# Side-chain edits in a minibinder against a DUF4251 domain-containing protein

The target was a DUF4251 domain-containing protein from Parafilimonas.

Target sequence: MKKTILLLFAVIFISELYAQDSTSAIKSLLDSKRYSFIPQTMNPLRGRTRQLTSSFSLDVKGDSLVVYLPYVGTAYSAPVNPSDAGYNFTSADYEYTVKEGKKGRYEVSMKIKDRFSGTVFYLTVFDNKTALLQATSNDKQGISYNGYIKQGK

Starting minibinder sequence: DEWLRLYIRLYELNKAMIREKRRRLRRLQREPPSPEVEEEIRETRERLRYLEVPKRFMRREIREMAREILEEERHNQ

All structures were computed, and every binding outcome is a prediction from the modelled interface, not a measurement.

## W3N

The binder bearing W3N was predicted to bind far better than the starting design. Trp3, in the first helix, had packed against the target's Lys111, Lys113 and Val120, whereas Asn3 made no steady contact. Elsewhere, the binder's Arg9 gained a hydrogen bond to the target's Gly118 backbone, so removing the bulky ring may have let the helix settle differently. This mutant became the reference, the best design so far, on which further edits were made.

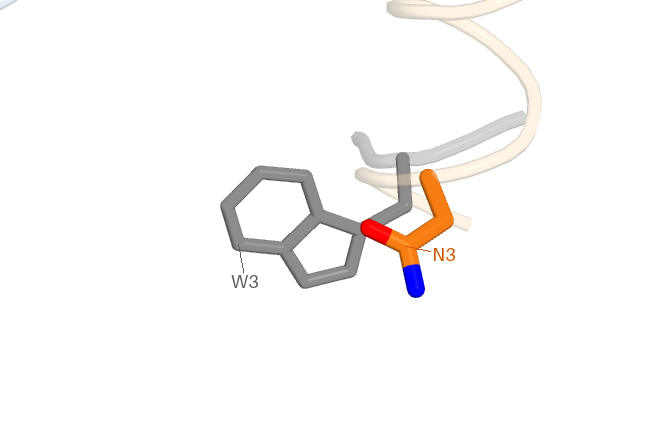
W3N, with the old binder laid onto the new pose and no target residue near enough to draw; close-ups show old side chains in gray, new ones in orange and target residues in blue. Only one of the repeated predictions is pictured each time, with dashes for its possible hydrogen bonds; only those that persist from model to model count as bonds in the text.

## L13F

The L13F mutant was predicted to bind about as strongly as the reference. Leu13, in the first helix, had touched the target's Gly142; phenylalanine also reached Gln134, Thr136 and Ile143. The site evidently had room for a ring, but the added contact brought no clear benefit, and leucine was retained.

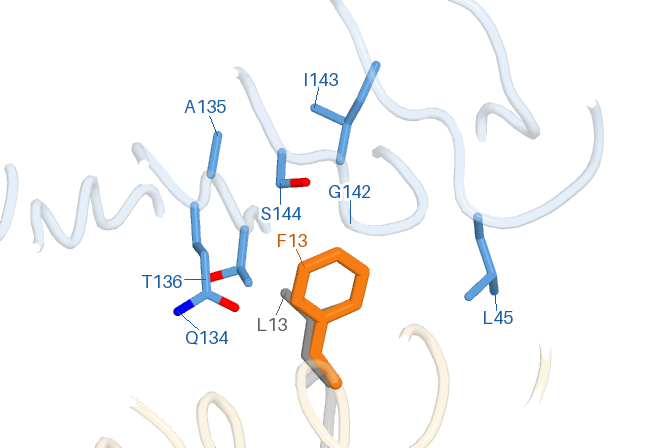
L13F beside target residues Gln134, Thr136, Gly142 and Ile143.

## E2I+L6A+F57E

Versus the reference, E2I+L6A+F57E was predicted to bind far worse. Binder Glu2 had formed a salt bridge with the target's Lys111, Leu6 had packed on Val120, and Phe57, in the second helix, had lain against Lys99, Gly101 and Glu107. The mutant could not be placed reliably on the target. Losing a charge pair and nonpolar surface on both helices was a plausible cause, although no edit could be singled out.

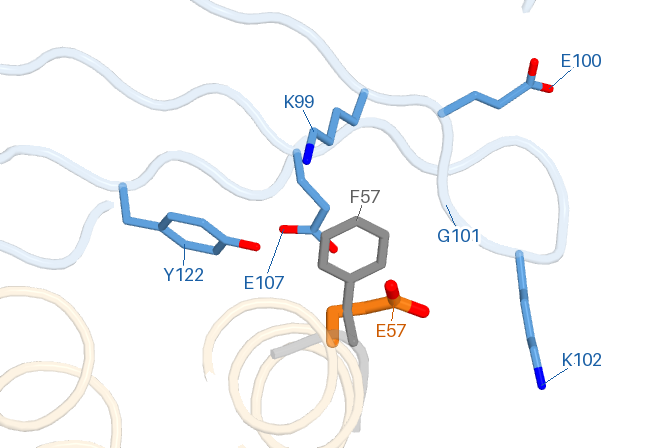
F57E with target residues Lys99, Gly101 and Glu107.

## L13F+Y50Q+E61D

L13F+Y50Q+E61D was expected to leave binding roughly as it was, and was not kept. Phe13 again spread over more of the target. In the second helix, Gln50 stayed against the target's Phe126 but exchanged the tyrosine's hydrogen bond to Thr130 for one to Asn146. Asp61 preserved the salt bridge to Lys99 and added a hydrogen bond to Tyr122, suggesting that a shorter acid could serve there.

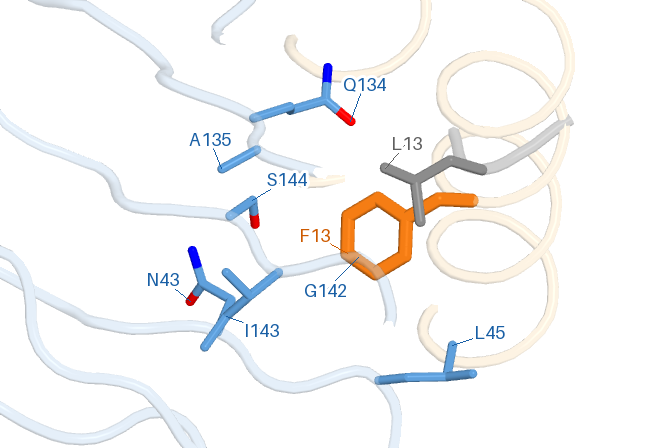
L13F among target residues Leu45, Gly142, Ile143 and Ser144.

## Y7S+K21R+R47L

Y7S+K21R+R47L was predicted to make a tighter binder than the reference. Tyr7 had only grazed the target, and Ser7 made no steady contact. Lys21 had hydrogen-bonded to the target's Thr49, while Arg21 bonded to the backbone of Pro44 and Leu45, a role suited to the several donors of a guanidinium group. Leu47, in the second helix, packed on the target's Asn43 in place of the arginine's bond to Asn146.

The binder's Asn3 also gained a hydrogen bond to the target's Lys111, and Arg9 gained packing on Thr136 and Ser137. The credit could not be divided, and all three edits passed into the new reference.

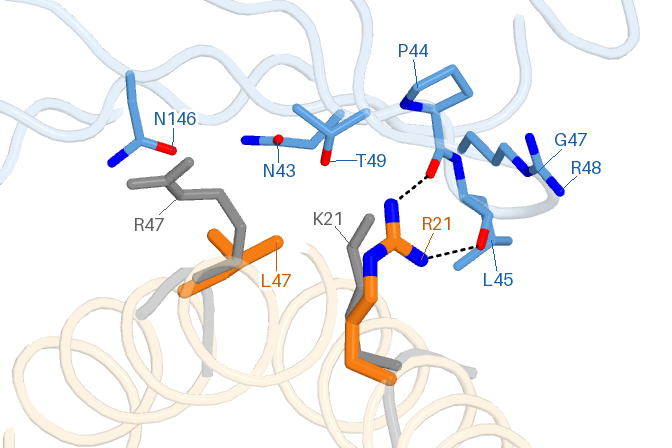
K21R and R47L with target residues Asn43, Pro44, Leu45, Thr49 and Asn146.

## N3Y

Once N3Y was introduced, predicted binding became weaker. Tyr3 packed on the target's Lys111, Lys113 and Val120, much as tryptophan had, and bonded to the Ile112 backbone. However, the binder's Arg9 lost its hold on Gly118 and its packing on Thr136 and Ser137. Both aromatic residues thus fared worse than asparagine, perhaps because bulk here hindered the seating of the helix.

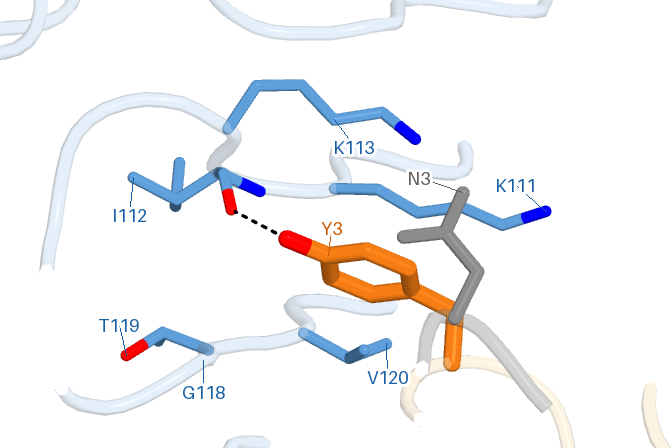
N3Y, with the old binder laid onto the new pose, near target residues Lys111, Lys113 and Val120.

## E40D

The binder bearing E40D was predicted to bind about as well as the reference, which stayed in place. Glu40, in the second helix, had only brushed the target's Arg48, and the shorter aspartate made no steady contact. There was apparently little to lose.

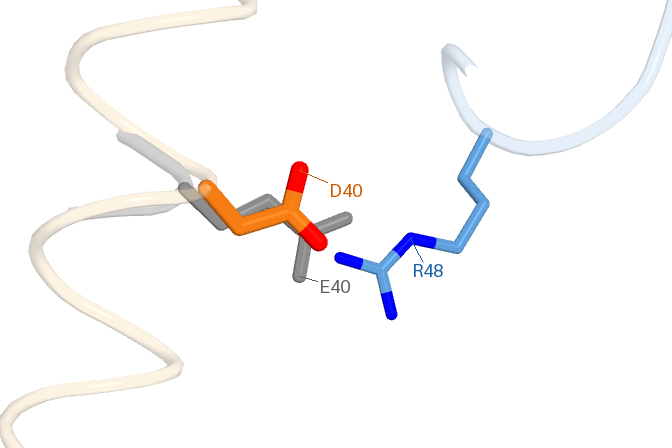
E40D and the target's Arg48.

## M17I+P54S+E61A

The M17I+P54S+E61A mutant was computed to bind far less strongly than the reference. Met17 had packed along the target's Asn43, Pro44 and Leu45, whereas the branched isoleucine made only glancing contact. Ala61 could not form the salt bridge to Lys99. Ser54 replaced a lightly touching proline in the second helix and hydrogen-bonded to the target's Thr124 and Gln134, but these bonds evidently did not rescue the combination.

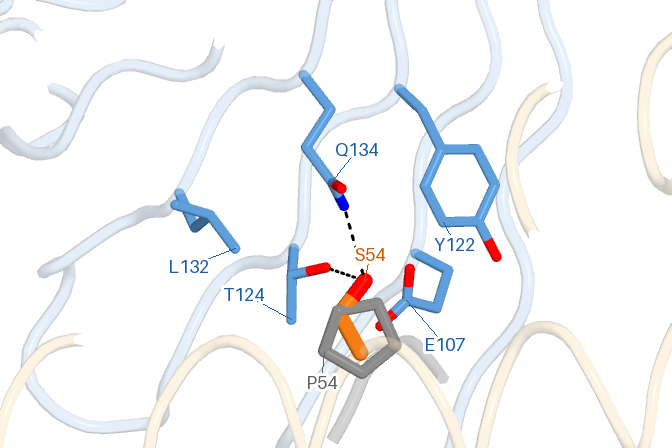
P54S with target residues Tyr122, Thr124 and Gln134.

## E20R+R21E+P54S

Versus the reference, E20R+R21E+P54S was predicted to bind far worse. Arg20 packed on the target's Leu45, but Glu21, unable to donate hydrogen bonds to backbone carbonyls, lost the link to Pro44 and Leu45. Ser54 again bonded to the target's Thr124. Both mutants containing P54S fared very poorly, possibly because proline shaped the helix, but each also lost other contacts.

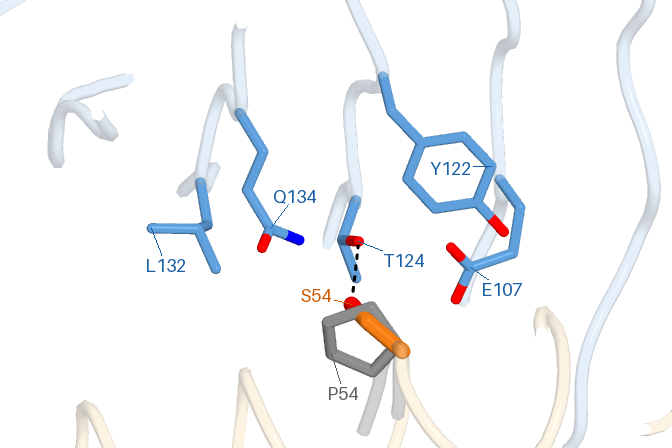
P54S near target residues Glu107, Thr124 and Leu132.

## E20H+R21Q+E40K

E20H+R21Q+E40K was expected to weaken binding. His20 made more contact than glutamate had, lying along the target's Leu45, Arg46 and Gly47 and bonding to the Gly47 backbone. Gln21, however, only skimmed Thr49, and Lys40 made no steady contact. The loss of Arg21's backbone bonds was a likely contributor, although it was not tested alone.

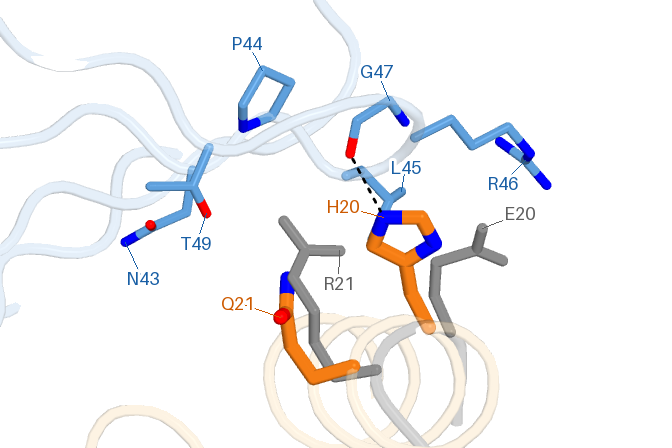
E20H and R21Q beside target residues Pro44, Leu45, Arg46, Gly47 and Thr49.

## L13V+R24K+Y50W

L13V+R24K+Y50W likely made a looser binder than the reference. Val13 kept leucine's contacts with the target's Thr136 and Gly142, and Lys24 came just within reach of the loop around Arg48. Trp50 covered Phe126, Ala131, Leu132 and Asn146 but lost the bond to Thr130. Since glutamine had also forgone that bond without clear cost, the contacts did not readily explain the decline.

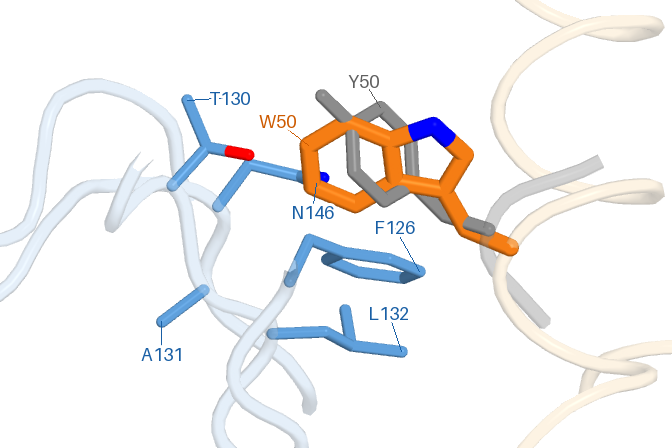
Y50W with target residues Phe126, Thr130, Ala131, Leu132 and Asn146.

## M17N

With M17N introduced, the binder was predicted to be weaker. Asn17 still touched the target's Leu45 but no longer Asn43 or Pro44, and the binder's Arg9 lost contacts with Thr136, Ser137 and Asn138. This single edit suggested that the loop needed methionine's long, flexible, nonpolar chain, consistent with the scant contact made by isoleucine.

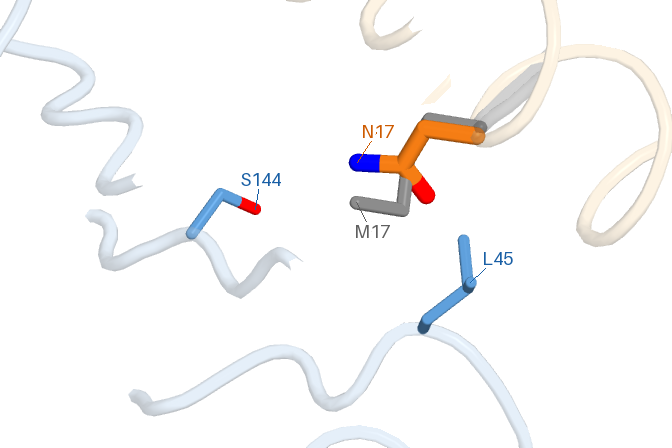
M17N, with the old binder laid onto the new pose, near target residues Leu45 and Ser144.

## E40W

The binder bearing E40W was predicted to hold the target about as well as the reference. Trp40 packed on the target's Arg48, as aromatic rings often do against arginine, yet gave no clear advantage and was not adopted. Together with E40D, this marked the position as peripheral.

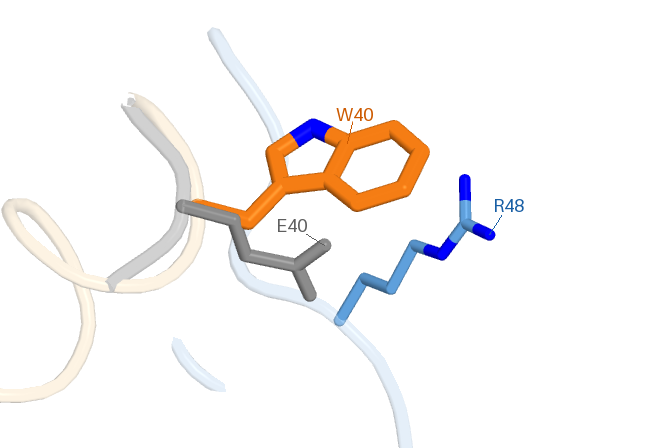
E40W and the target's Arg48.

## L10M+Y50N+F57K

The L10M+Y50N+F57K mutant was computed to bind about as strongly as the reference, and did not replace it. Met10, in the first helix, kept leucine's contacts with the target's Val120, Tyr122 and Thr136 and added Gln134 and Ala135. Asn50 remained on Phe126 without bonding to Thr130. Lys57 still lay against Lys99 and Glu107, its aliphatic stem perhaps standing in for the ring, although offsetting effects could not be excluded.

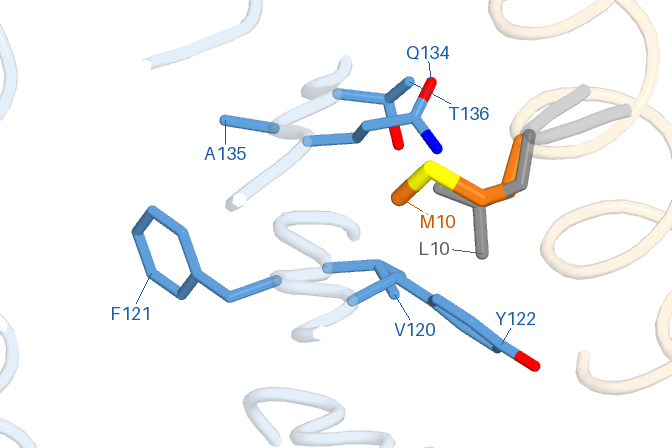
L10M among target residues Val120, Tyr122, Gln134, Ala135 and Thr136.

## L51F

Versus the reference, L51F was predicted to bind about equally well. Leu51, in the second helix, had made slight contact with the target's Leu132 and Gln134; phenylalanine packed on both and on Ser144. As at position 13, a ring fitted without evident reward, so leucine stayed.

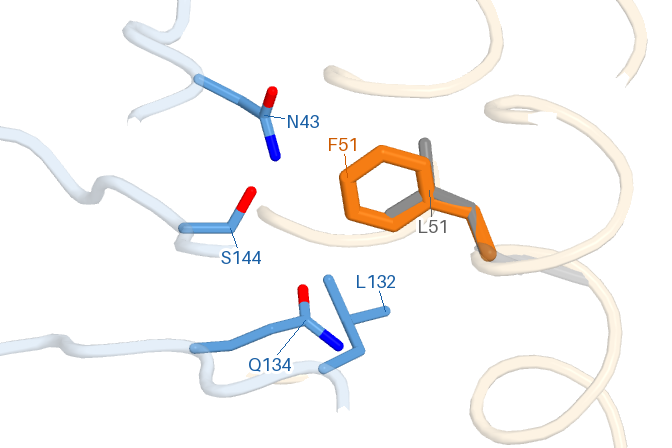
L51F with target residues Leu132, Gln134 and Ser144.

## M58F

M58F was expected to weaken binding. Both side chains packed from the second helix onto the target's Tyr122. In the mutant, however, the binder's Arg9 lost its packing on Thr136 and Ser137, and its Arg60 lay near the target's like-charged Lys102. The rigid ring may have shifted the binder where methionine could adapt.

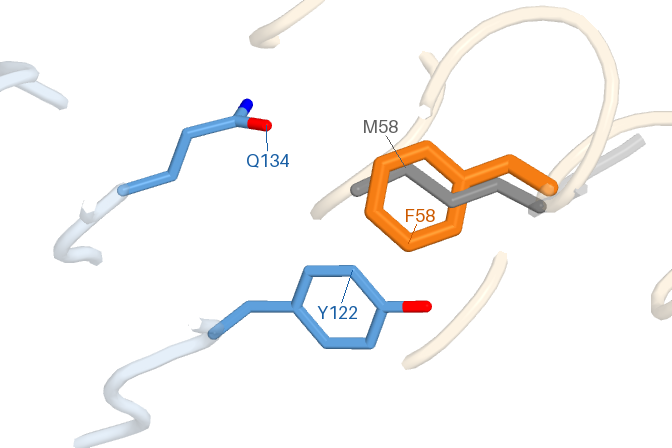
M58F beside target residues Tyr122 and Gln134.

## R9H

R9H likely made the binder looser than the reference. Arg9 had hydrogen-bonded to the target's Gly118 and Ser137 backbones and to Thr136 and Asn138, while packing on Thr136 and Ser137. Histidine kept only the bond to Thr136, presumably lacking the reach and the donors to span this polar site.

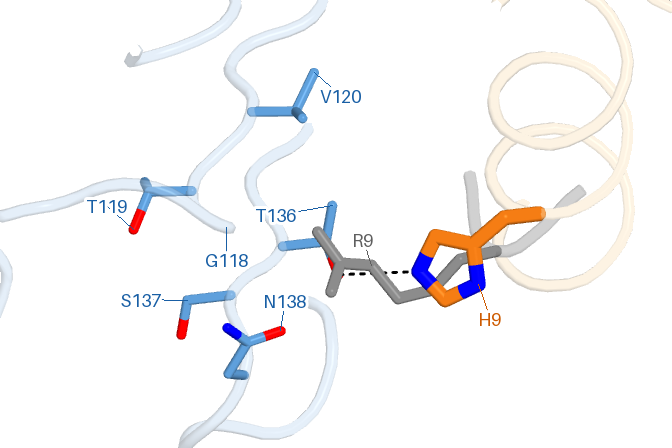
R9H with target residues Gly118, Thr136, Ser137 and Asn138.

## N3Q+A16V+F57M

Once N3Q+A16V+F57M was introduced, predicted binding became far weaker. Gln3 kept the hydrogen bond to the target's Lys111, Val16 packed more closely on Leu45 than alanine had, and Met57 retained Gly101 and Glu107 but lost Lys99. These modest changes did not explain so large a fall, although the binder's Arg9 again lost contacts with the target's Thr136, Ser137 and Asn138.

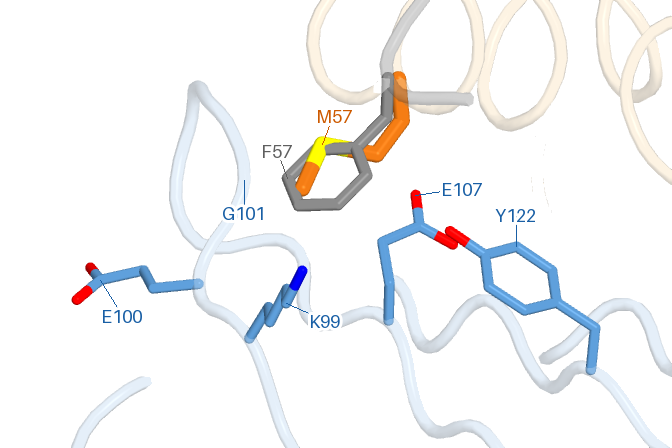
F57M with target residues Lys99, Gly101 and Glu107.

## L10I

The binder bearing L10I was predicted to bind about as well as the reference, which was retained. Ile10 kept the target's Tyr122 and Thr136 and traded Val120 for Gln134. This patch of strand surface appeared to accept aliphatic side chains of differing shape.

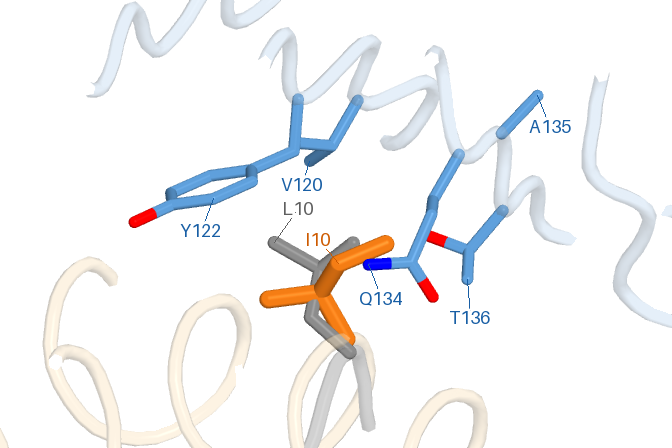
L10I among target residues Val120, Tyr122, Gln134 and Thr136.

## The W3N+Y7S+K21R+R47L design

The best design overall carried W3N+Y7S+K21R+R47L. It was predicted to bind far better than the starting design, with a confidently modelled interface.

Final sequence: DENLRLSIRLYELNKAMIRERRRRLRRLQREPPSPEVEEEIRETRELLRYLEVPKRFMRREIREMAREILEEERHNQ

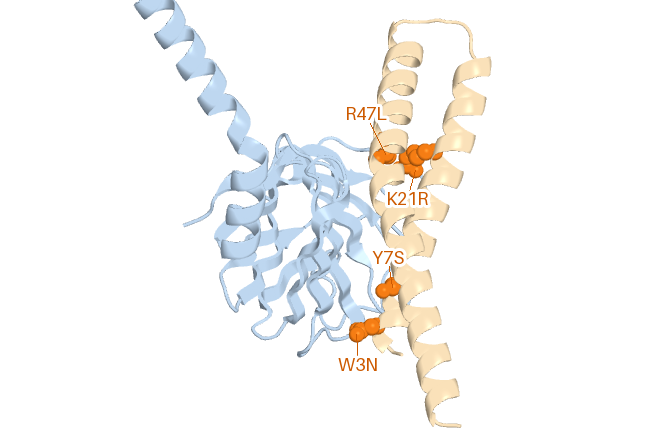
The final complex, with the target in pale blue, the binder in pale orange and side chains differing from the start as orange spheres.

## What the predictions favored

On the binder's first helix, the predictions favored a small polar residue at position 3, near the target's Lys111, and arginine at position 9, bridging Gly118 and the stretch from Thr136 to Asn138. Several weaker mutants lost Arg9 contacts even when edited elsewhere. Nonpolar side chains at positions 6, 10 and 13 covered the target's Val120, Tyr122, Thr136 and Gly142, with some freedom of shape at 10 and 13. The target's Pro44 and Leu45 were best served by methionine at 17 and, on evidence from combined edits, arginine at 21.

On the second helix, the favored design placed Leu47 on the target's Asn43, Tyr50 and Val53 on Phe126, Phe57 against Lys99 and Glu107, and flexible Met58 on Tyr122, with an acid at 61 pairing with Lys99. Position 50 appeared to tolerate smaller polar residues, and positions 40 and 51 accepted rings without gain.

The predictions argued against aromatic bulk at 3 and 58 and against shortening the side chains at 9 and 17. Less certainly, they disfavored replacing Arg21 or Pro54, removing the acid at 61, or stripping the contacts at 2, 6 and 57 together. Extra contact at an edited residue was a poor guide to predicted binding; preserving the existing hydrogen bonds and loop packing appeared to matter more.